The starting design was an 80-residue minibinder that lay across a sheet of strands and neighbouring loops on its target, a Ubiquitin 3 binding protein But2 C-terminal domain-containing protein from Didymosphaeriaceae.

Target sequence, possibly a single domain: MYLPTFLILGLSATVSALPPTSRRACTSYRTVSDPGFYASASLPSADFPDDPPYFENQILEFQPSFTSTSTCTLFGNFERGFPVRVDGNAAPKLNVYQRHSSTDKKLVGTFAALELDEQGETTDIVSSPIATFKCQEGTVFEFEVALSGAGSWASVAFEEDAESGFSVLAC

Starting binder: QRLGGVDLDLLQLRARDAFLQFMAPFSPRIWEALAERMAEELRRYAAEHGPGVPMRLSEVPRFLRENFGLVLALERRERQ

Backbone model:
């Protein structure tokens, strides 16, 4: 297993330093929530500026096993050809919050909009780290469609499976 | 203006645009099913907010949420 990729100005690299994670027993955790992912938002149009914005955020819970020294990373993982429904006039990137209570949440990262073909399937493999956090049972994330501009709206929906969705990697 | 049983004047302009954008890729059968659902939603909206109050933009993603399972089932059936 050798990954000799570097981005160096005109230089070639013959050695890639692999992460030491292969020696740690890293474990991937899928959500314990319903696998149906759905998030949507709309901002009021300029014609009706007093209308409230709408947000329907997705909550996902994870139960990683850990030691006091374990580090967890939230990932968005998607195989090529994974079906995703995206609607709206804005790119459906996601703001990701970690929830600590019903009224206490903190923005911890973002997830870039998935690139889809004309059939609504992912065009490439995605493995994107979103946030690093101390591993803890009952870790809860909230996913919010990120919008700007009057009259913007978007939704994203898919059914998570064993290969695609949001996961927590505990190392 | 009516389209498939939906009175488009009952939606705010941006809500109308969002609804039509959402509907654009669907086959006539899926279109007809969702238009019937939207006509029902417009009646419910008028009952809640008063007759003549146009449906706001936020209702389009809510409509999608409520009909997401139906859309997926119909699309899967047509691809088979």
């Amino acid at each position: 297993m050798y990954l000799p990729t570097f981005l160096i100005l005109g230089l070639s690299a013959t050695v890639s330093a692999l992460p030491p994670t292969s020696r740690r027993a890293c474990t991937s955790y899928r959500t314990v929530s319903d696998p149906g992912f759905y998030a949507s938002a709309s901002l009021p149009s300029a014609d009706f500026p007093d209308d409230p914005p709408y947000f329907e955020n997705q909550i996902l819970e994870f139960q990683p096993s850990f030691t006091s020294t374990s580090t967890c990373t939230l990932f968005g993982n998607f195989e090529r050809g994974f079906p995703v429904r995206v609607d709206g006039n804005a790119a459906p990137k996601l703001n990701v919050y970690q929830r600590h209570s019903s009224t206490d949440k903190k923005l911890v990262g973002t997830f870039a909009a998935l690139e889809l073909d004309e059939q609504g399937e992912t065009t490439d493999i995605v493995s994107s780290p979103i946030a690093t956090f101390k591993c803890q049972e009952g870790t809860v994330f909230e996913f919010e469609v990120a919008l700007s501009g009057a009259g913007s709206w978007a939704s994203v929906a898919f059914e998570e499976d064993a290969e695609s969705g949001f996961s927590v990697l505990a190392c | 203006q009516r389209l498939g049983g939906v009175d488009l004047d009952l939606l705010q302009l941006r809500a109308r645009d969002a609804f039509l954008q959402f509907m654009a890729p669907f086959s006539p059968r899926i279109w007809e099913a969702l238009a019937e659902r939207m006509a029902e939603e417009l009646r419910r909206y008028a009952a809640e907010h008063g007759p003549g109050v146009p449906m706001r933009l936020s209702e389009v993603p809510r409509f999608l949420r409520e009909n997401f399972g139906l859309v997926l089932a119909l699309e899967r059936r047509e691809r088979q």

Binder helix 3 made most of the contacts. Its Leu57 lay against target Trp153, Pro61 and Arg62 against target Tyr54, and Phe68 against target Arg85 and Ala157, while its Arg65 formed a salt bridge with target Glu56. From helix 1, Ala18 touched target Trp153 and Gln21 hydrogen-bonded to the backbone of target Gly88. Nothing was measured at the bench: every structure was predicted, and every effect was judged from the computed interface.

The first variant, p.Phe26Leu, made the modelled interaction weaker. In a binder loop, Phe26 had rested against target Arg85, where an aromatic ring can attract a positive charge. Leucine cannot do this, but the variant could not be placed reliably, so that explanation stayed tentative. The starting design remained the parent.

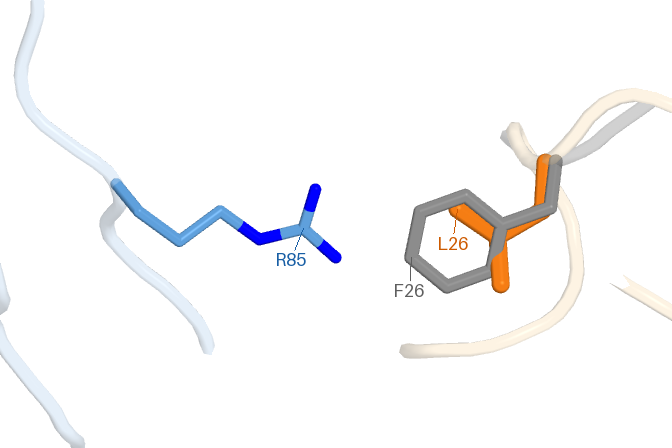
Overlay of p.Phe26Leu on the parent near target Arg85, with the old side chain gray, the new one orange and the target blue. Here and below, any dashes link polar atoms that lie close in one sampled model; the discussion ignores those that don't recur across predictions.

With p.Pro61Leu, the modelled interaction became much stronger, and this variant became the parent. Pro61 had touched target Tyr54 and made a backbone hydrogen bond to target Tyr38. Leucine gave up that bond but reached both Tyr54 and target Trp153, probably filling hydrophobic space between the rings. Binder Arg14 also gained a salt bridge to target Asp51 and a hydrogen bond to the backbone of target Leu43, while binder Gln12 lost its bond to Asp51.

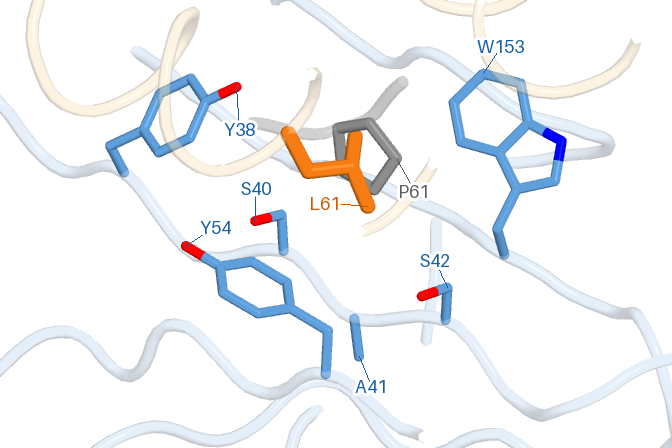
p.Pro61Leu among target Tyr38, Ser42, Tyr54 and Trp153.

Further along helix 3, p.Phe68Leu left the modelled interaction much weaker and was dropped. The phenylalanine had covered target Gly36, Tyr38 and Ala157; leucine no longer reached Gly36, and binder Leu72 and Arg79 lost contact with target Glu159. A broad ring seemed better suited to the shallow surface around glycine and alanine.

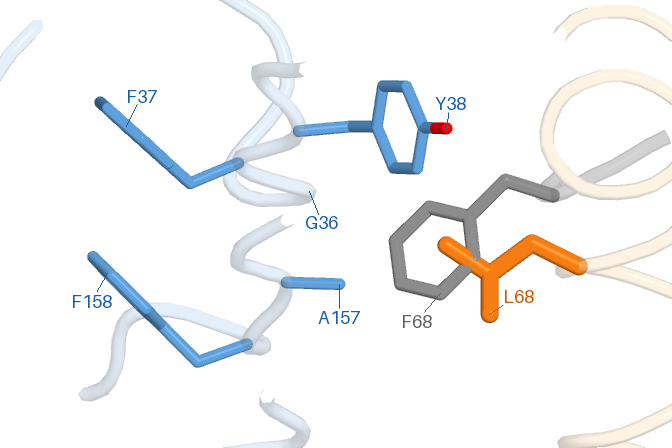
p.Phe68Leu over target Gly36, Tyr38 and Ala157.

At the same position, p.Phe68Tyr left the modelled interaction essentially unchanged. Tyrosine still met target Tyr38 and Ala157, exchanging the Gly36 contact for a hydrogen bond to the backbone of target Phe158. Gain and loss may have cancelled, and the parent kept phenylalanine.

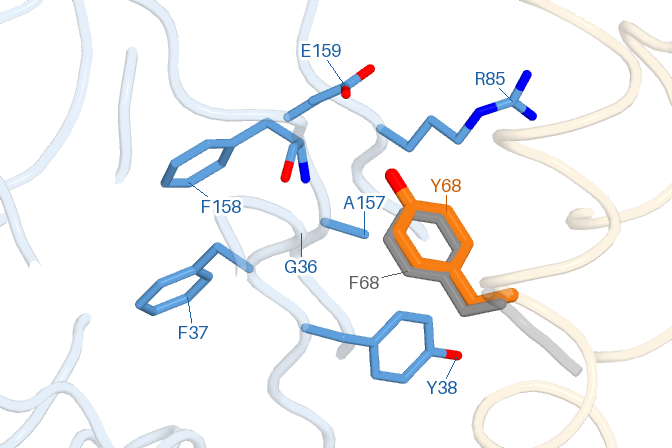
p.Phe68Tyr beside target Tyr38, Ala157 and Phe158.

The combination of p.Gln12Ser, p.Arg56Gln, p.Phe68Trp and p.Ala73Glu greatly weakened the modelled interaction. In the parent, binder Gln12 had touched target Phe48, Arg56 had engaged target Asp50 and Asp51, Phe68 had covered the sheet, and Ala73 had lacked a consistent partner. Removing a positive charge beside the aspartates may have hurt, but no dependable arrangement emerged and no single substitution could be blamed. The set was discarded.

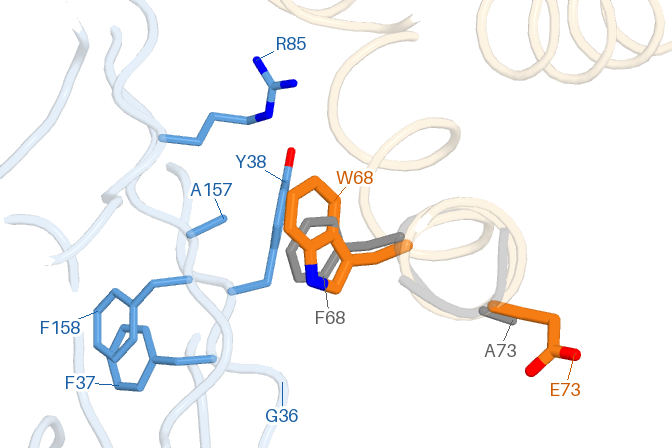
p.Phe68Trp and p.Ala73Glu overlaid on the parent, with target Gly36, Tyr38 and Ala157.

Next came p.Leu72Arg, which strengthened the modelled interaction and was carried forward. Leucine had simply leaned against target Glu159. Arginine formed salt bridges with target Asp34 and Glu159 and touched Gly36, although binder Arg79 lost its own bridge to Glu159. A long, positively charged side chain appeared to suit this acidic patch.

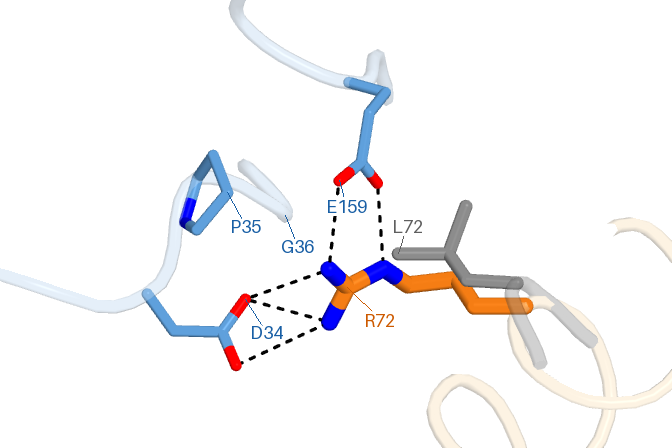
p.Leu72Arg with target Asp34, Gly36 and Glu159.

In helix 1, p.Leu13Pro made no appreciable difference to the modelled interaction. Proline sat against target Phe48, which leucine had only grazed, but binder Arg14 lost its contact with the same ring. The exchange looked even, and the parent stayed as it was.

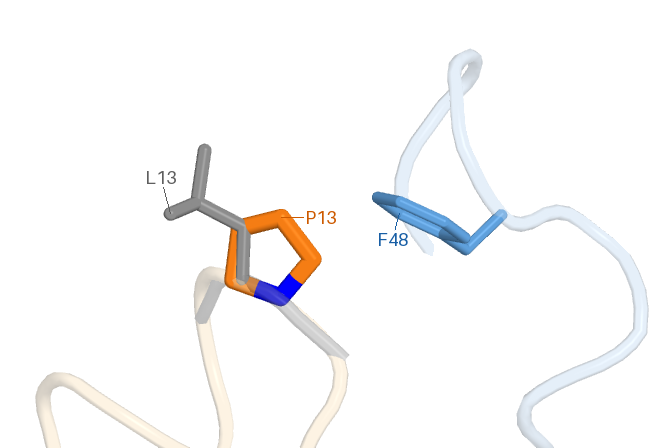
p.Leu13Pro next to target Phe48.

The variant p.Leu61Ile gave a much weaker modelled interaction, so leucine stayed. Isoleucine still touched target Tyr54 and Trp153, and only the contact between binder Gln21 and Trp153 disappeared. That scarcely explained so large an effect. Branching next to the backbone may have fitted the site, or the helix, less well.

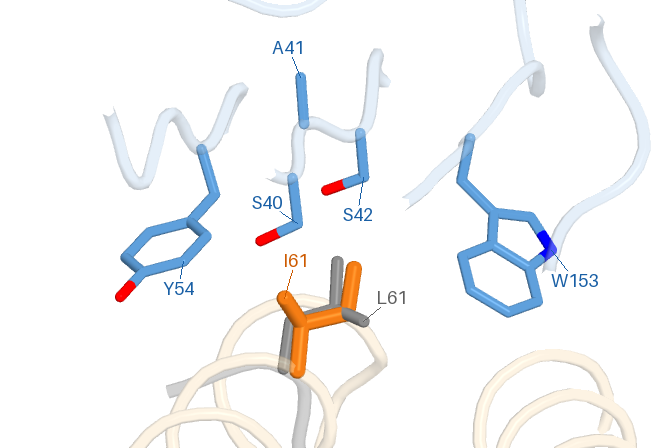
p.Leu61Ile among target Ser42, Tyr54 and Trp153.

Together, p.Leu13Pro, p.Phe26Leu, p.Phe68Trp and p.Arg77Glu made the modelled interaction stronger, and all four passed into the new parent. Trp68 retained contact with target Tyr38 and Ala157 and reached Phe158 in place of Gly36. Pro13 settled against target Phe48, while binder Arg14 traded that contact for target Gly151. Binder position 26 only brushed target Arg85 before and after, and position 77 had no regular partner. The larger ring was a plausible contributor, but its effect was not isolated.

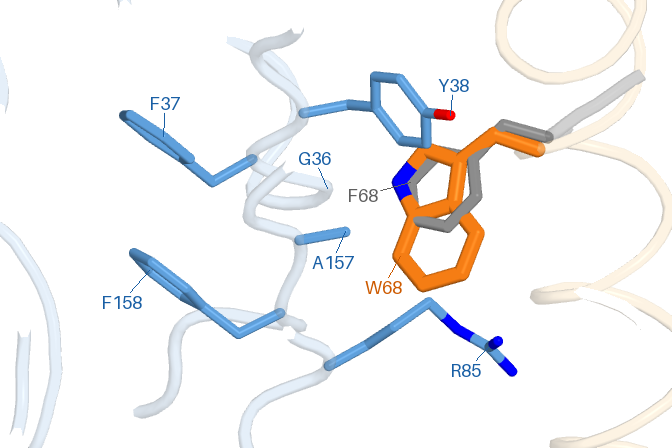
p.Phe68Trp over target Tyr38, Ala157 and Phe158.

After p.Arg76Glu, the modelled interaction was about the same. Arg76 had only skimmed target Glu159, and glutamate made no lasting contact, suggesting that this position was too peripheral for a charge reversal to matter. It was not adopted.

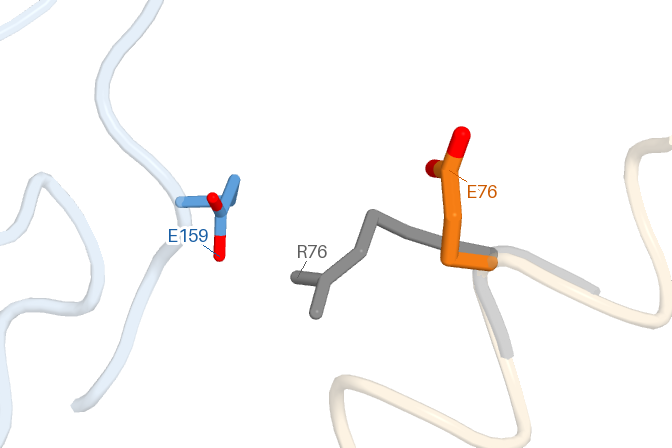
p.Arg76Glu near target Glu159.

One helical turn back, p.Arg72His weakened the modelled interaction. Histidine hydrogen-bonded to target Glu159, but the salt bridges to Asp34 and Glu159 were gone, and binder Trp68 lost touch with target Phe158. Being shorter and mostly neutral, histidine probably could not span the acidic pair. Arginine was retained.

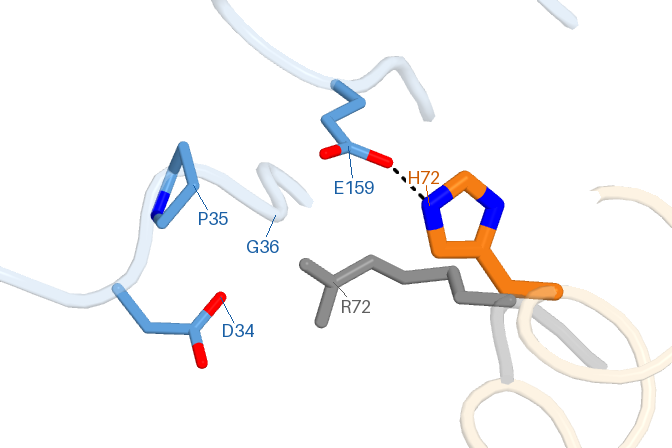
p.Arg72His with target Asp34, Gly36 and Glu159.

A variant carrying p.Pro13Arg, p.Gln21Met, p.Phe22Gly and p.Arg72Asn showed a far weaker modelled interaction and was set aside. Its position on the target was uncertain. In the parent, Pro13 had met target Phe48, Gln21 target Asp87, Gly88 and Trp153, Phe22 target Arg85, and Arg72 the acidic pair. Losing that charge or putting flexible glycine in a helix could each have been costly, but the effects were inseparable.

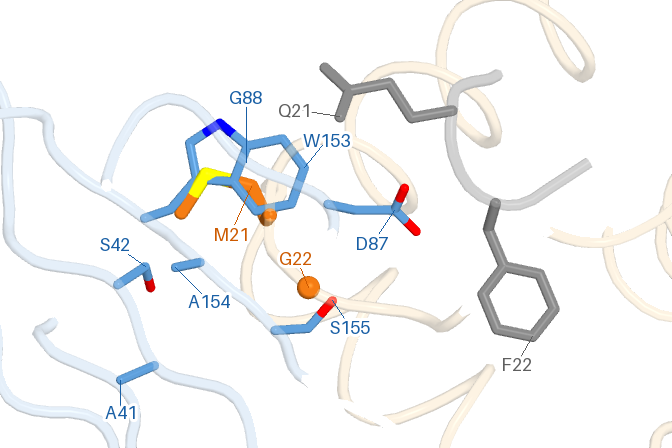
p.Gln21Met and p.Phe22Gly overlaid on the parent, with target Asp87, Gly88 and Trp153.

With p.Leu61Val, the modelled interaction became much weaker, and leucine again stayed. Valine still contacted target Tyr54 and Trp153, but despite some new packing elsewhere, binder Arg14 lost its hydrogen bond to target Leu43 and its salt bridge to Asp51. Valine shares isoleucine's early branch, which suggested that shape mattered here beyond hydrophobicity.

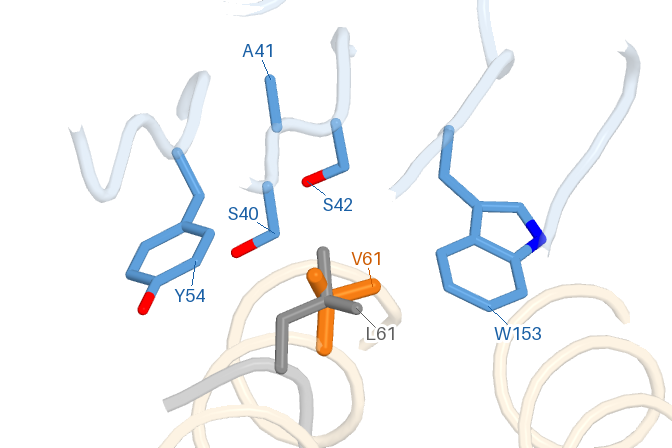
p.Leu61Val among target Ser42, Tyr54 and Trp153.

Combining p.Arg14Lys, p.Gln21Ser, p.Ser58Ala and p.Arg65Glu sharply weakened the modelled interaction, leaving no trustworthy placement. Binder Arg14 and Ser58 had both bonded to target Asp51, Gln21 to target Gly88, and Arg65 to target Glu56. Glutamate at 65 would be expected to repel Glu56, though any of the four could have contributed. None was kept.

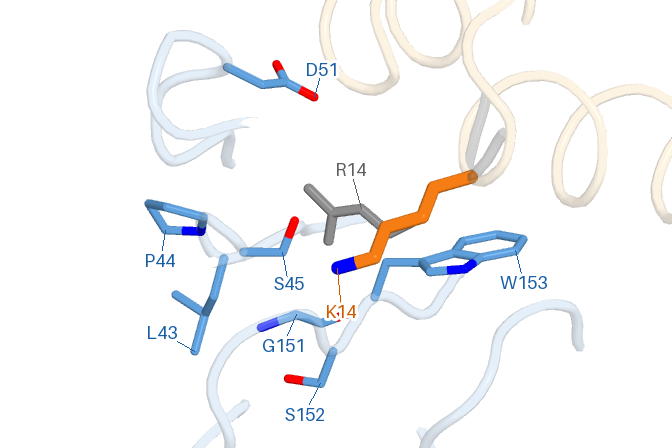
p.Arg14Lys overlaid on the parent, with target Leu43, Asp51 and Gly151.

The substitution p.Arg62Phe produced a weaker modelled interaction and was not retained. Phenylalanine lay against target Tyr54 as arginine had, but binder Leu61 lost contact with target Trp153, and binder Arg56 no longer packed against target Asp50. The rigid ring may have disturbed its neighbours, and it removed a positive charge from an acidic region.

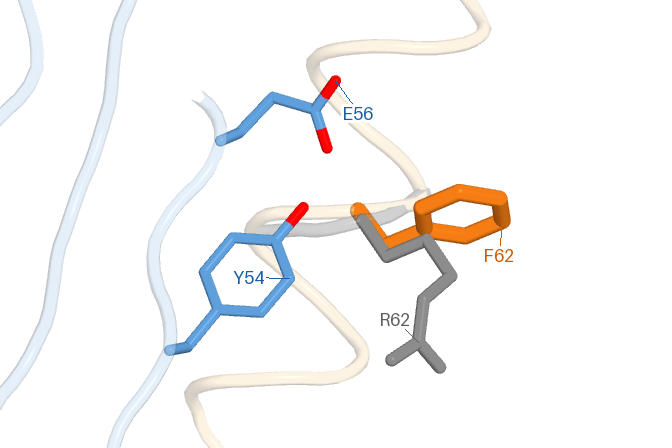
p.Arg62Phe beside target Tyr54 and Glu56.

Back in helix 1, p.Phe22Asn made the modelled interaction weaker. Phe22 had met target Arg85 through packing and a backbone hydrogen bond, whereas asparagine bonded to target Asp87. Binder Gln21 lost its packing against Asp87 and target Trp153, while binder Arg14 and Asp17 gained contact with Trp153. The new contacts apparently did not repay the old, and phenylalanine stayed.

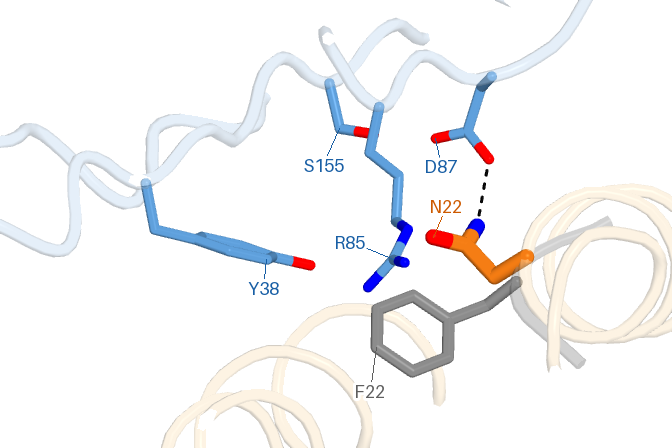
p.Phe22Asn near target Arg85 and Asp87.

The set p.Asp17His, p.Arg56Tyr, p.Ser58Asp and p.Trp68Phe left the modelled interaction much weaker and was dropped, with its geometry unresolved. Binder Asp17 had only grazed target Trp153, and Trp68, which lay on the sheet, reverted to a residue earlier parents had tolerated. Arg56 and Ser58 had engaged the target loop bearing Asp50 and Asp51, so making that part of the binder more negative was a plausible, though unisolated, cause.

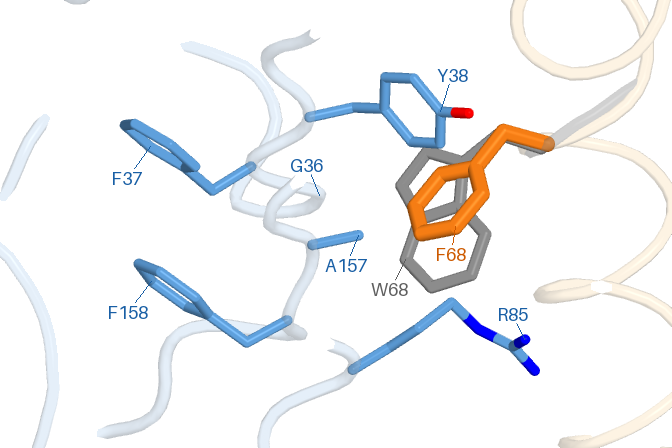
p.Trp68Phe overlaid on the parent, with target Tyr38, Ala157 and Phe158.

The best design overall carried p.Leu13Pro, p.Phe26Leu, p.Pro61Leu, p.Phe68Trp, p.Leu72Arg and p.Arg77Glu. Its modelled interaction was much stronger than that of the starting design, and its interface was predicted with confidence.

Final binder: QRLGGVDLDLLQPRARDAFLQFMAPLSPRIWEALAERMAEELRRYAAEHGPGVPMRLSEVLRFLRENWGLVRALEREERQ

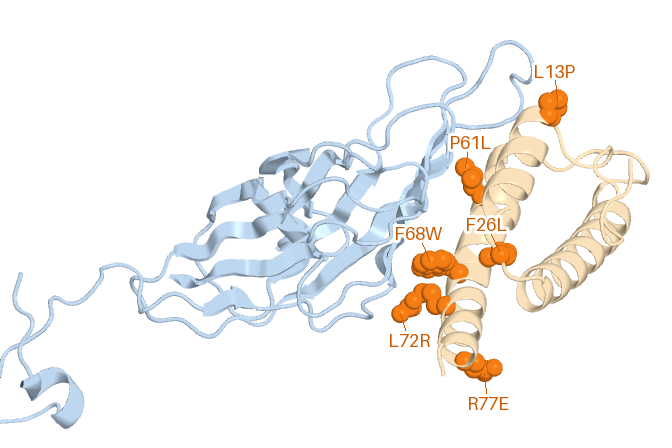
The whole final complex, with the target pale blue, the binder pale orange and side chains that differ from the start as orange spheres.

For this target, the predictions favored a helix with closely fitted hydrophobic side chains flanked by positive charges. At binder position 61, against target Tyr54 and Trp153, leucine was strongly preferred to proline, isoleucine or valine. Position 68, over target Tyr38 and Ala157, called for an aromatic ring: phenylalanine and tyrosine were comparable, and tryptophan appeared in the best design without being tested alone. Position 72 did best with arginine spanning target Asp34 and Glu159. Single substitutions also supported keeping binder Phe22 against target Arg85 and binder Arg62 against target Tyr54.

The models further placed binder Arg14, Arg56 and Ser58 at the target's Asp50–Asp51 loop, binder Gln21 at target Gly88, and binder Arg65 at target Glu56, although these were changed only in groups. The predictions argued against early-branching side chains at 61, leucine at 68, a shorter neutral residue at 72 and, less certainly, negative charges facing the target's acidic patches.